Engineer: The target is the aliphatic sulfonates import ATP-binding protein SsuB from Oscillospiraceae: MRLDNICKSYGEKAVLKDFSAVFANGGFSWIMGESGCGKTTLLRIIAGLEDFSGSISQVPSGGISMVFQEDRLFGALSALENCALVSDKSGCEIRKMLISTGLSEDDITRPAEVLSGGMKRRTAIVRAMCRSCGILLMDEPFRGIDSENRIKTAEMISHISGKTVIAVTHDVTDTELIGGSVLHMKKEIFE

The starting minibinder is: MKYNLNGVEVDEEELKTLRELYYAALEALYAEGEDSEEVEEEFKKAEKALQEVLKEIKEEKEKQ

Co-folded model of the target and the binder:
Amino acid sequence: MRLDNICKSYGEKAVLKDFSAVFANGGFSWIMGESGCGKTTLLRIIAGLEDFSGSISQVPSGGISMVFQEDRLFGALSALENCALVSDKSGCEIRKMLISTGLSEDDITRPAEVLSGGMKRRTAIVRAMCRSCGILLMDEPFRGIDSENRIKTAEMISHISGKTVIAVTHDVTDTELIGGSVLHMKKEIFE
Amino acid sequence: MKYNLNGVEVDEEELKTLRELYYAALEALYAEGEDSEEVEEEFKKAEKALQEVLKEIKEEKEKQ
Repeated sequence: MRLDNICKSYGEKAVLKDFSAVFANGGFSWIMGESGCGKTTLLRIIAGLEDFSGSISQVPSGGISMVFQEDRLFGALSALENCALVSDKSGCEIRKMLISTGLSEDDITRPAEVLSGGMKRRTAIVRAMCRSCGILLMDEPFRGIDSENRIKTAEMISHISGKTVIAVTHDVTDTELIGGSVLHMKKEIFE
Repeated sequence: MKYNLNGVEVDEEELKTLRELYYAALEALYAEGEDSEEVEEEFKKAEKALQEVLKEIKEEKEKQ
């Protein structure tokens, strides 16, 4: 996937100015930068959720799945049901994925609203991975996950194949959990 | 194939409809961004709308 001269502004505030990048198709790419540098805006543009100037080319087929900034689970549904709602995978596969992130058999059948923040986050990651896609976008995927379950979740994610993955983070330790290219973004400063 | 969502049995076509509503809501909220009372209220409305569609599916099947 190739981005050429991407520009985006909100009123007079430019968020992206002539931004260009290449994300290897079938690869894992990190975008690292400080809060407010335009990482989330860039993901929204790639997802087709924001207007922009410039061009995006060499886009993988098969659609887009996302780990959003907020978990946005339906609280009355279980972790298993939240994933099944969007899934092309069997219930057996979904269950194995959820358990691989450190959730228990009891956790995955309870209403999502009673889960801890870290359990909800891991559920949202599995939900995104259950949807068939050519591109997986992740907005700070490991936020709110403890160190032990972060390792388990990263290992589950690392088994992805045949997808183009683009993840944003402000935490360098995230980039050490899953190998891939790292693009550093700087905050735009206008005078 | 049939699926069970919050005690409601749904077929593949019904699941596809629910999926589109659910994911469209998630994408719309992400496009608007941030953690705000307005975004939280919109998400609650989306959850309620999904529950109403599940209820309609259940009621329609009970007529048969």

Analyst: Every structure and binding outcome here is a computed prediction, not a measurement.

Engineer: Would the binder mutations R19I, E40I and E47N together be expected to raise or lower binding?

Analyst: Lower it sharply, the model predicts. At the start, R19 forms a salt bridge with target D88, E40 forms one with target R72, and E47 hydrogen-bonds to the backbone of target G75. The mutant has no reliable pose. Isoleucine cannot pair with a charge, which may explain it, but no single mutation can be blamed.

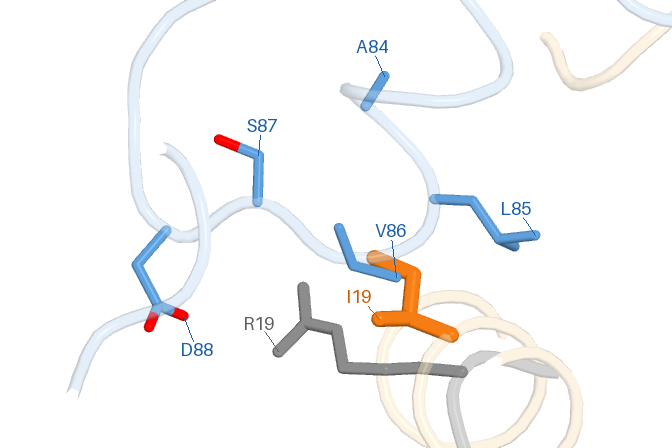
R19I overlaid on the starting pose near target L85, S87 and D88, with the old side chain gray, the new one orange and the target blue. These views use one predicted model apiece and draw its polar contacts as dashes; the text follows the consensus of the predictions, so the two can differ.

Engineer: Is N6K predicted to hold on as well?

Analyst: Just as well, by prediction. This loop position keeps its backbone hydrogen bond to target E81, and lysine adds packing against target L77 to no clear benefit.

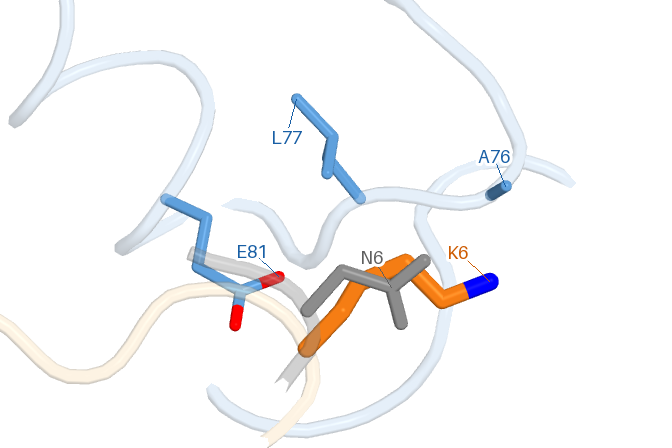
N6K beside target L77 and E81.

Engineer: Which way does predicted binding move with E34Q and F43Y?

Analyst: Steeply downward in the model. Loop residue E34 only grazes the target, while F43, on the second helix, rests against target R72, L73 and F74. No dependable pose remains. Tyrosine's hydroxyl may fit poorly there, though E34Q could contribute.

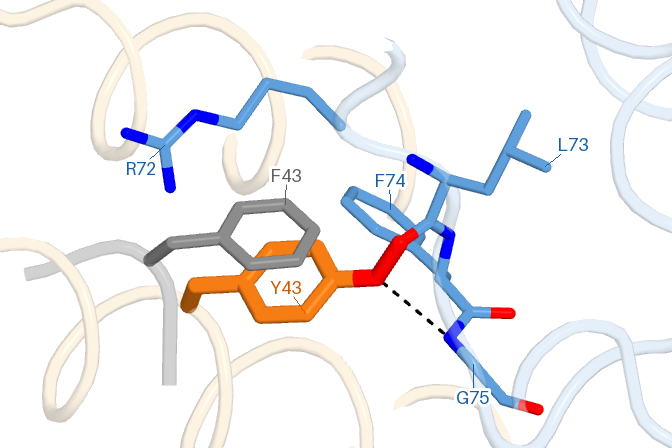
F43Y beside target R72, L73 and F74.

Engineer: What should Y30R, A46H and L50F do?

Analyst: They are predicted to raise binding, and this mutant becomes the baseline. On the first helix, R30 keeps a backbone hydrogen bond to target R44 but loses tyrosine's packing and its bond to target D139. Position 46 still just brushes target F74. Where L50 reaches only F74, F50 also covers target L77 and L85. A larger ring plausibly suits that hydrophobic patch, but its effect isn't isolated.

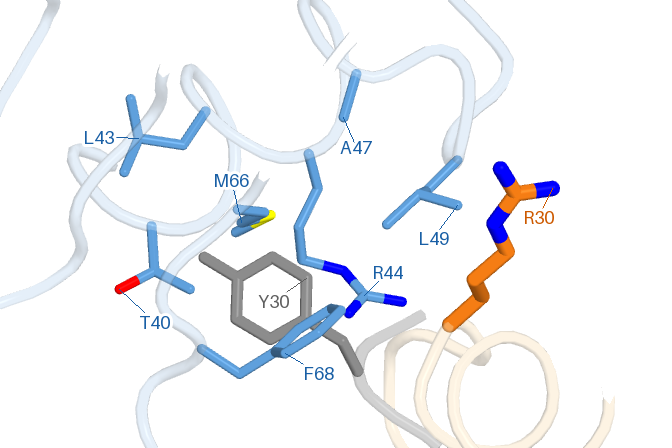
Y30R among target R44, M66 and F68.

Engineer: Is the binder expected to keep its grip with Y22G and F50V?

Analyst: No, its predicted grip is far weaker, and the pose shifts. Y22 lies against target F74, L85 and V86 and hydrogen-bonds to target N82 and R127; glycine loses nearly all of that. V50 no longer reaches target L77. Both probably leave hydrophobic surface uncovered.

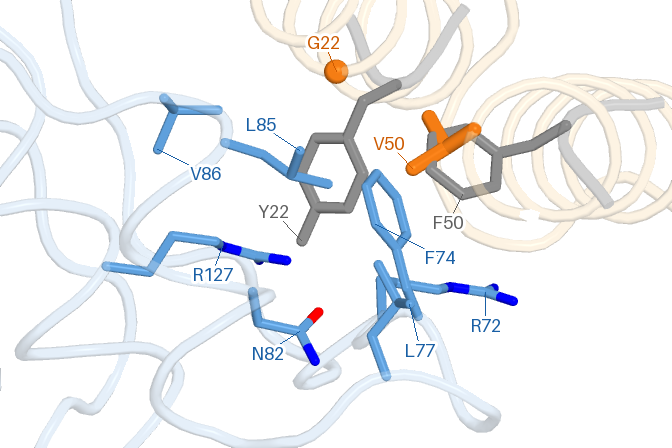
Y22G and F50V around target F74, L77, N82, L85 and R127.

Engineer: Which direction does N6K take on this baseline?

Analyst: No change is predicted. Both side chains lie against target L77, and the backbone bond to target E81 persists.

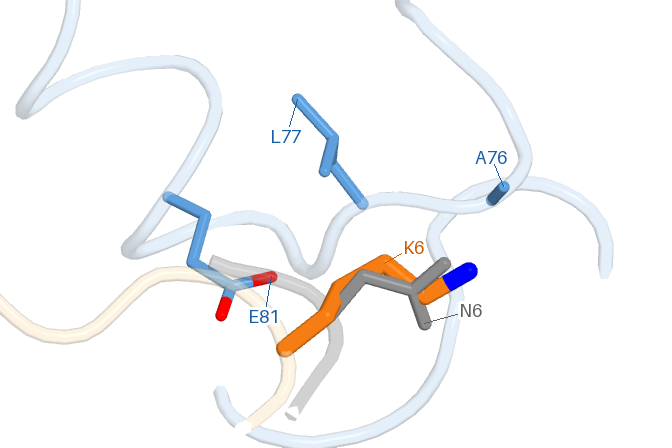
N6K near target A76, L77 and E81.

Engineer: Would Y23S with Q51E be predicted to raise or lower binding?

Analyst: It is expected to lower it a great deal. Y23, on the first helix, contacts target V86 and R131, while Q51 skims target A76 and L77. The model cannot place the mutant confidently. Serine may be too small and polar, or the new charge may be unwelcome.

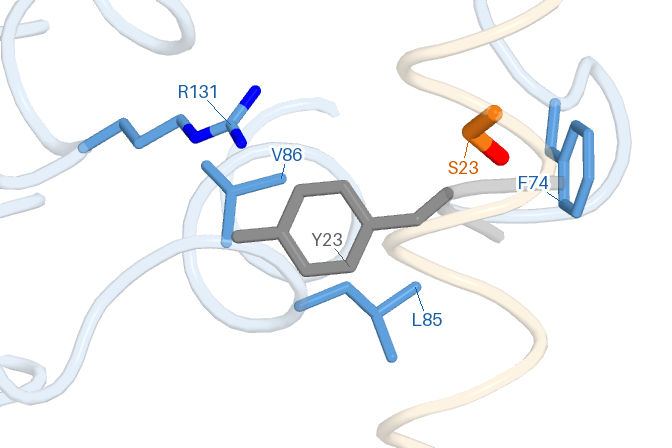
Y23S overlaid on the baseline pose near target V86 and R131.

Engineer: Does a mutant with L5R, Y23W and F43T still hold on in the model?

Analyst: Far less well, in the prediction, with no settled pose. Strand residue L5 sits against target E81 and L85, where arginine would bring charge to a partly hydrophobic site. Tryptophan may crowd target V86 and R131, and threonine removes the ring beside target F74. Any could be responsible.

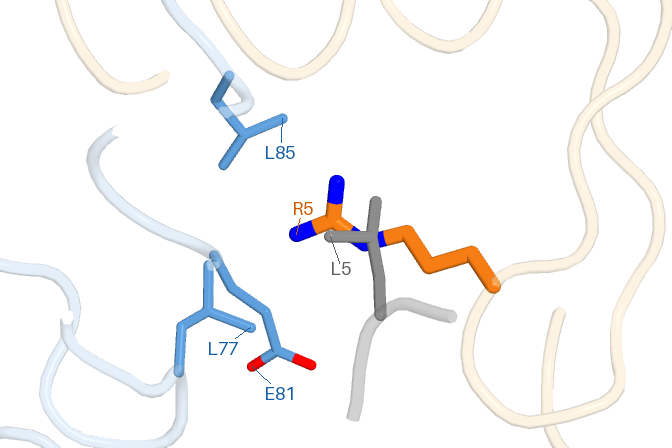
L5R overlaid on the baseline pose near target L77, E81 and L85.

Engineer: What is the direction for L29F with R30M?

Analyst: Level, as computed. Position 29 goes from grazing target R44 to packing against target R72. M30 trades the backbone bond to R44 for contact with target L49 and F68. The gains and losses may cancel.

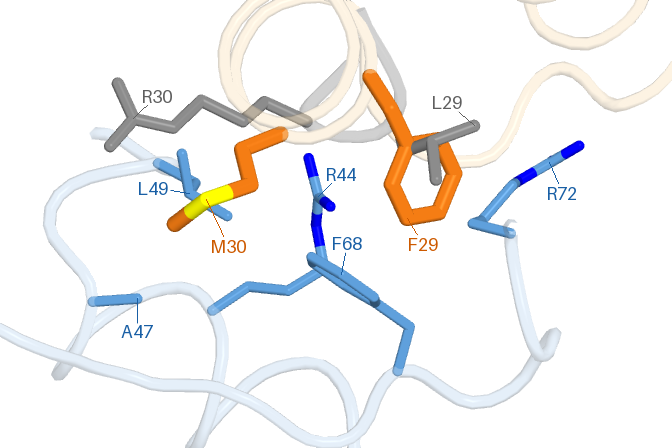
R30M and L29F among target R44, L49, F68 and R72.

Engineer: What would you expect from Y23I and E32L?

Analyst: Stronger predicted binding, so both join the baseline. Yet I23 only skims target V86 and R131, and L32 gives up glutamate's contact with target Y10. Elsewhere, binder Y22 gains target L77 and binder R30 gains target F68. Perhaps the helix seats better, though neither mutation can be credited alone.

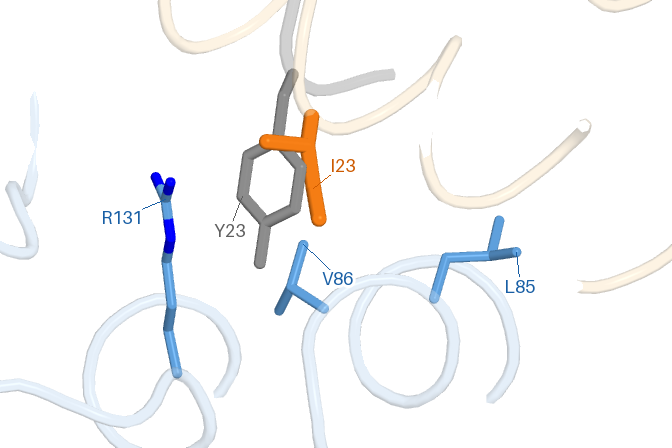
Y23I beside target L85, V86 and R131.

Engineer: Is the predicted hold as good with L26I, H46L and F50V?

Analyst: No, it is modelled as much poorer, without a trustworthy pose. In the baseline, L26 leans on target R127, H46 has little contact, and F50 spans target F74, L77 and L85. F50V again accompanies a large drop, suggesting valine is too small, but it never appears alone.

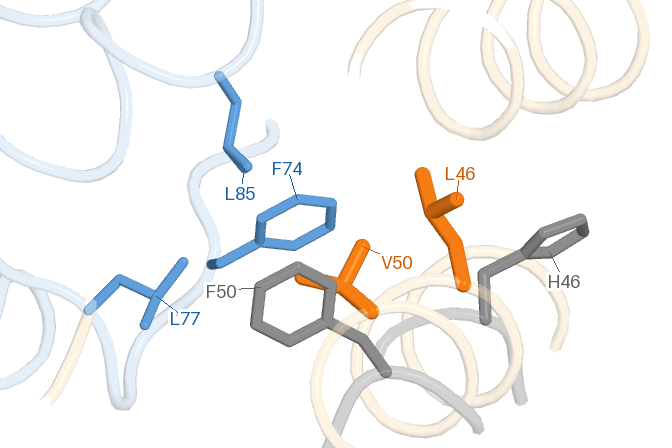
F50V and H46L near target F74, L77 and L85.

Engineer: Up or down for L26Y with L29V?

Analyst: Neither, by prediction. Y26 keeps target R127, adds packing on target F68 and R131, and hydrogen-bonds to target S65 and the M66 backbone. V29 touches target F68 and R72 just as leucine does. The contacts don't explain the lack of gain.

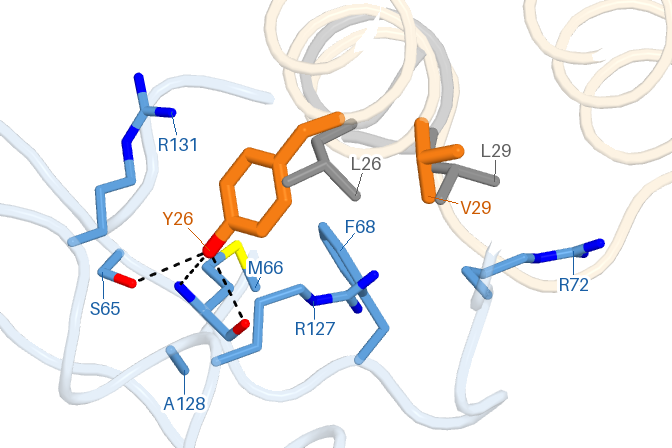
L26Y and L29V among target S65, M66, F68, R72 and R127.

Engineer: Are L18R and Q51E expected to raise or lower binding?

Analyst: Lower it greatly, as computed, leaving no credible pose. L18 only brushes target L85, and Q51 target A76 and L77. Both mutations put charge beside hydrophobic residues, a possible cost. Q51E recurs in a large drop, but again with a partner.

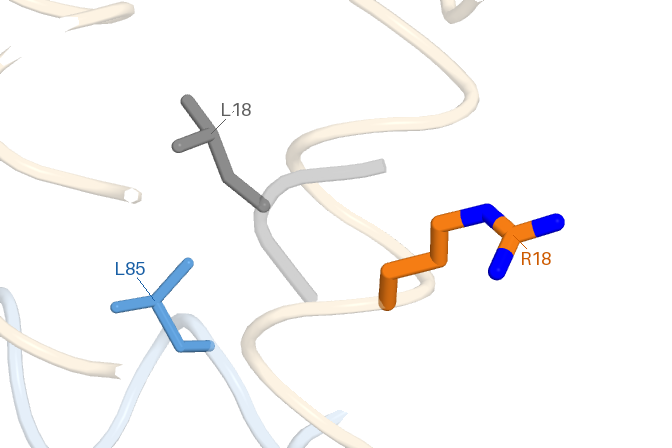
L18R overlaid on the baseline pose beside target L85.

Engineer: Is V39A predicted to hold on as well as the baseline?

Analyst: Even better, the model predicts, and it is carried forward. V39, on the second helix, grazes target R72, and alanine makes no lasting contact. However, binder E34 now packs against target F68 and Q69 and hydrogen-bonds to the Q69 backbone. Trimming the side chain may let that loop settle closer.

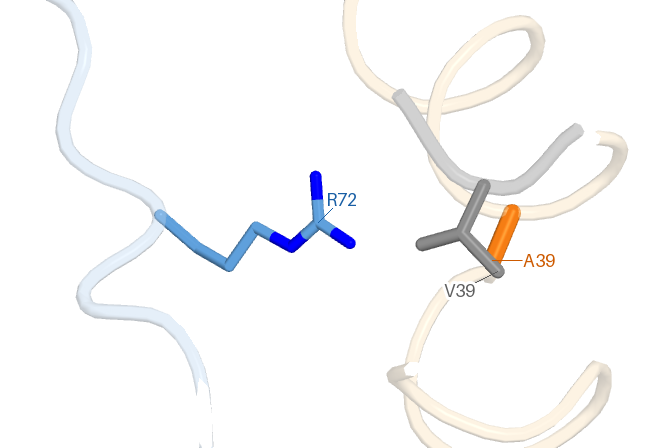
V39A near target R72.

Engineer: Which way does N6K move predicted binding now?

Analyst: Neither way, as computed. Lysine loses the contact with target L77 but keeps the bond to target E81. That bond uses the binder's backbone, which probably explains the tolerance.

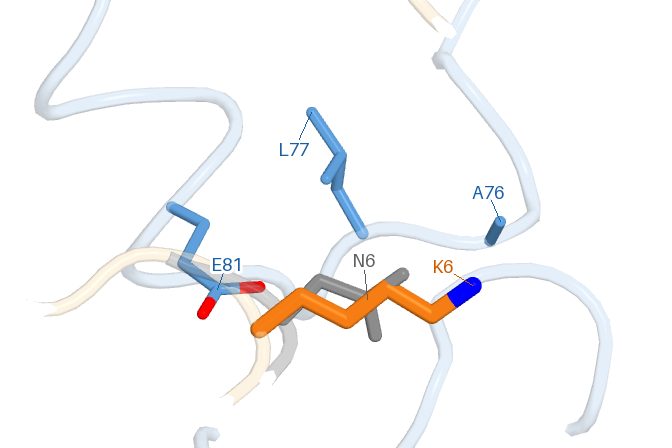
N6K alongside target L77 and E81.

Engineer: Would L29A be expected to raise or lower binding?

Analyst: Neither; it is predicted to leave binding about the same. Alanine keeps target R72 but loses target F68, which binder L26 picks up, perhaps compensating.

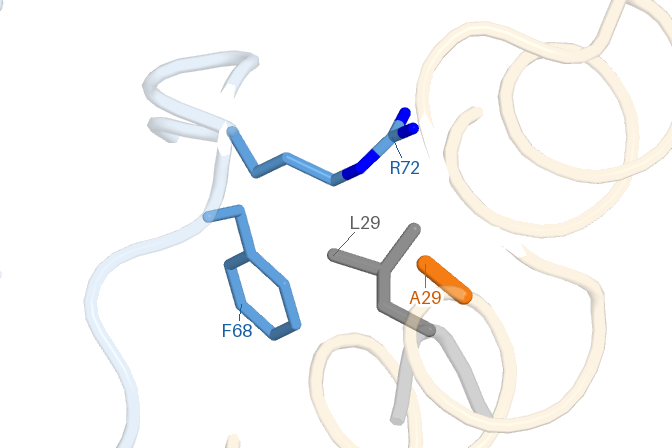
L29A beside target F68 and R72.

Engineer: Which design comes out best?

Analyst: The one carrying Y23I, Y30R, E32L, V39A, A46H and L50F, with a confidently modelled interface and predicted binding far above the start: MKYNLNGVEVDEEELKTLRELYIAALEALRALGEDSEEAEEEFKKHEKAFQEVLKEIKEEKEKQ

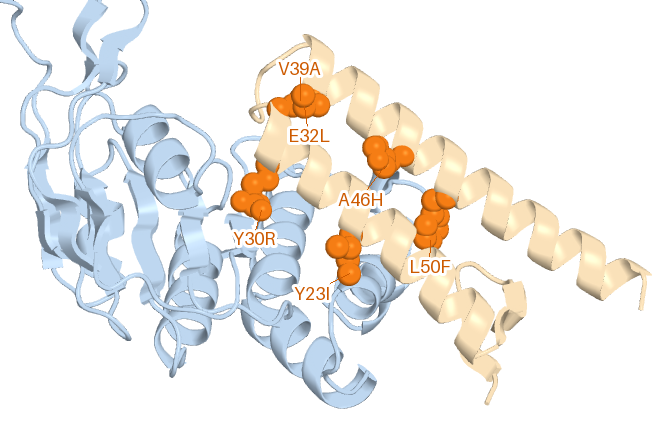
The final complex, with the target pale blue, the binder pale orange and the changed side chains as orange spheres.

Engineer: What does this target want from a binder?

Analyst: The predictions favor aromatic binder residues around target F74: Y22, whose hydroxyl can also bond to target N82 and R127, F43, and F50, which extends over target L77 and L85. Around them, they favor keeping binder R19 for bonds to the backbone of target A84 and S87, E40 for the salt bridge to target R72, and E47 for the target G75 backbone. Alanine is preferred to valine at binder position 39, while positions 6 and 29 tolerate the changes tried.

They disfavor shrinking those aromatics, replacing the charged anchors with neutral residues, or adding charge at binder positions 5, 18 and 51, although all those warnings come from combined mutations. Extra contacts alone do not guarantee better predicted binding.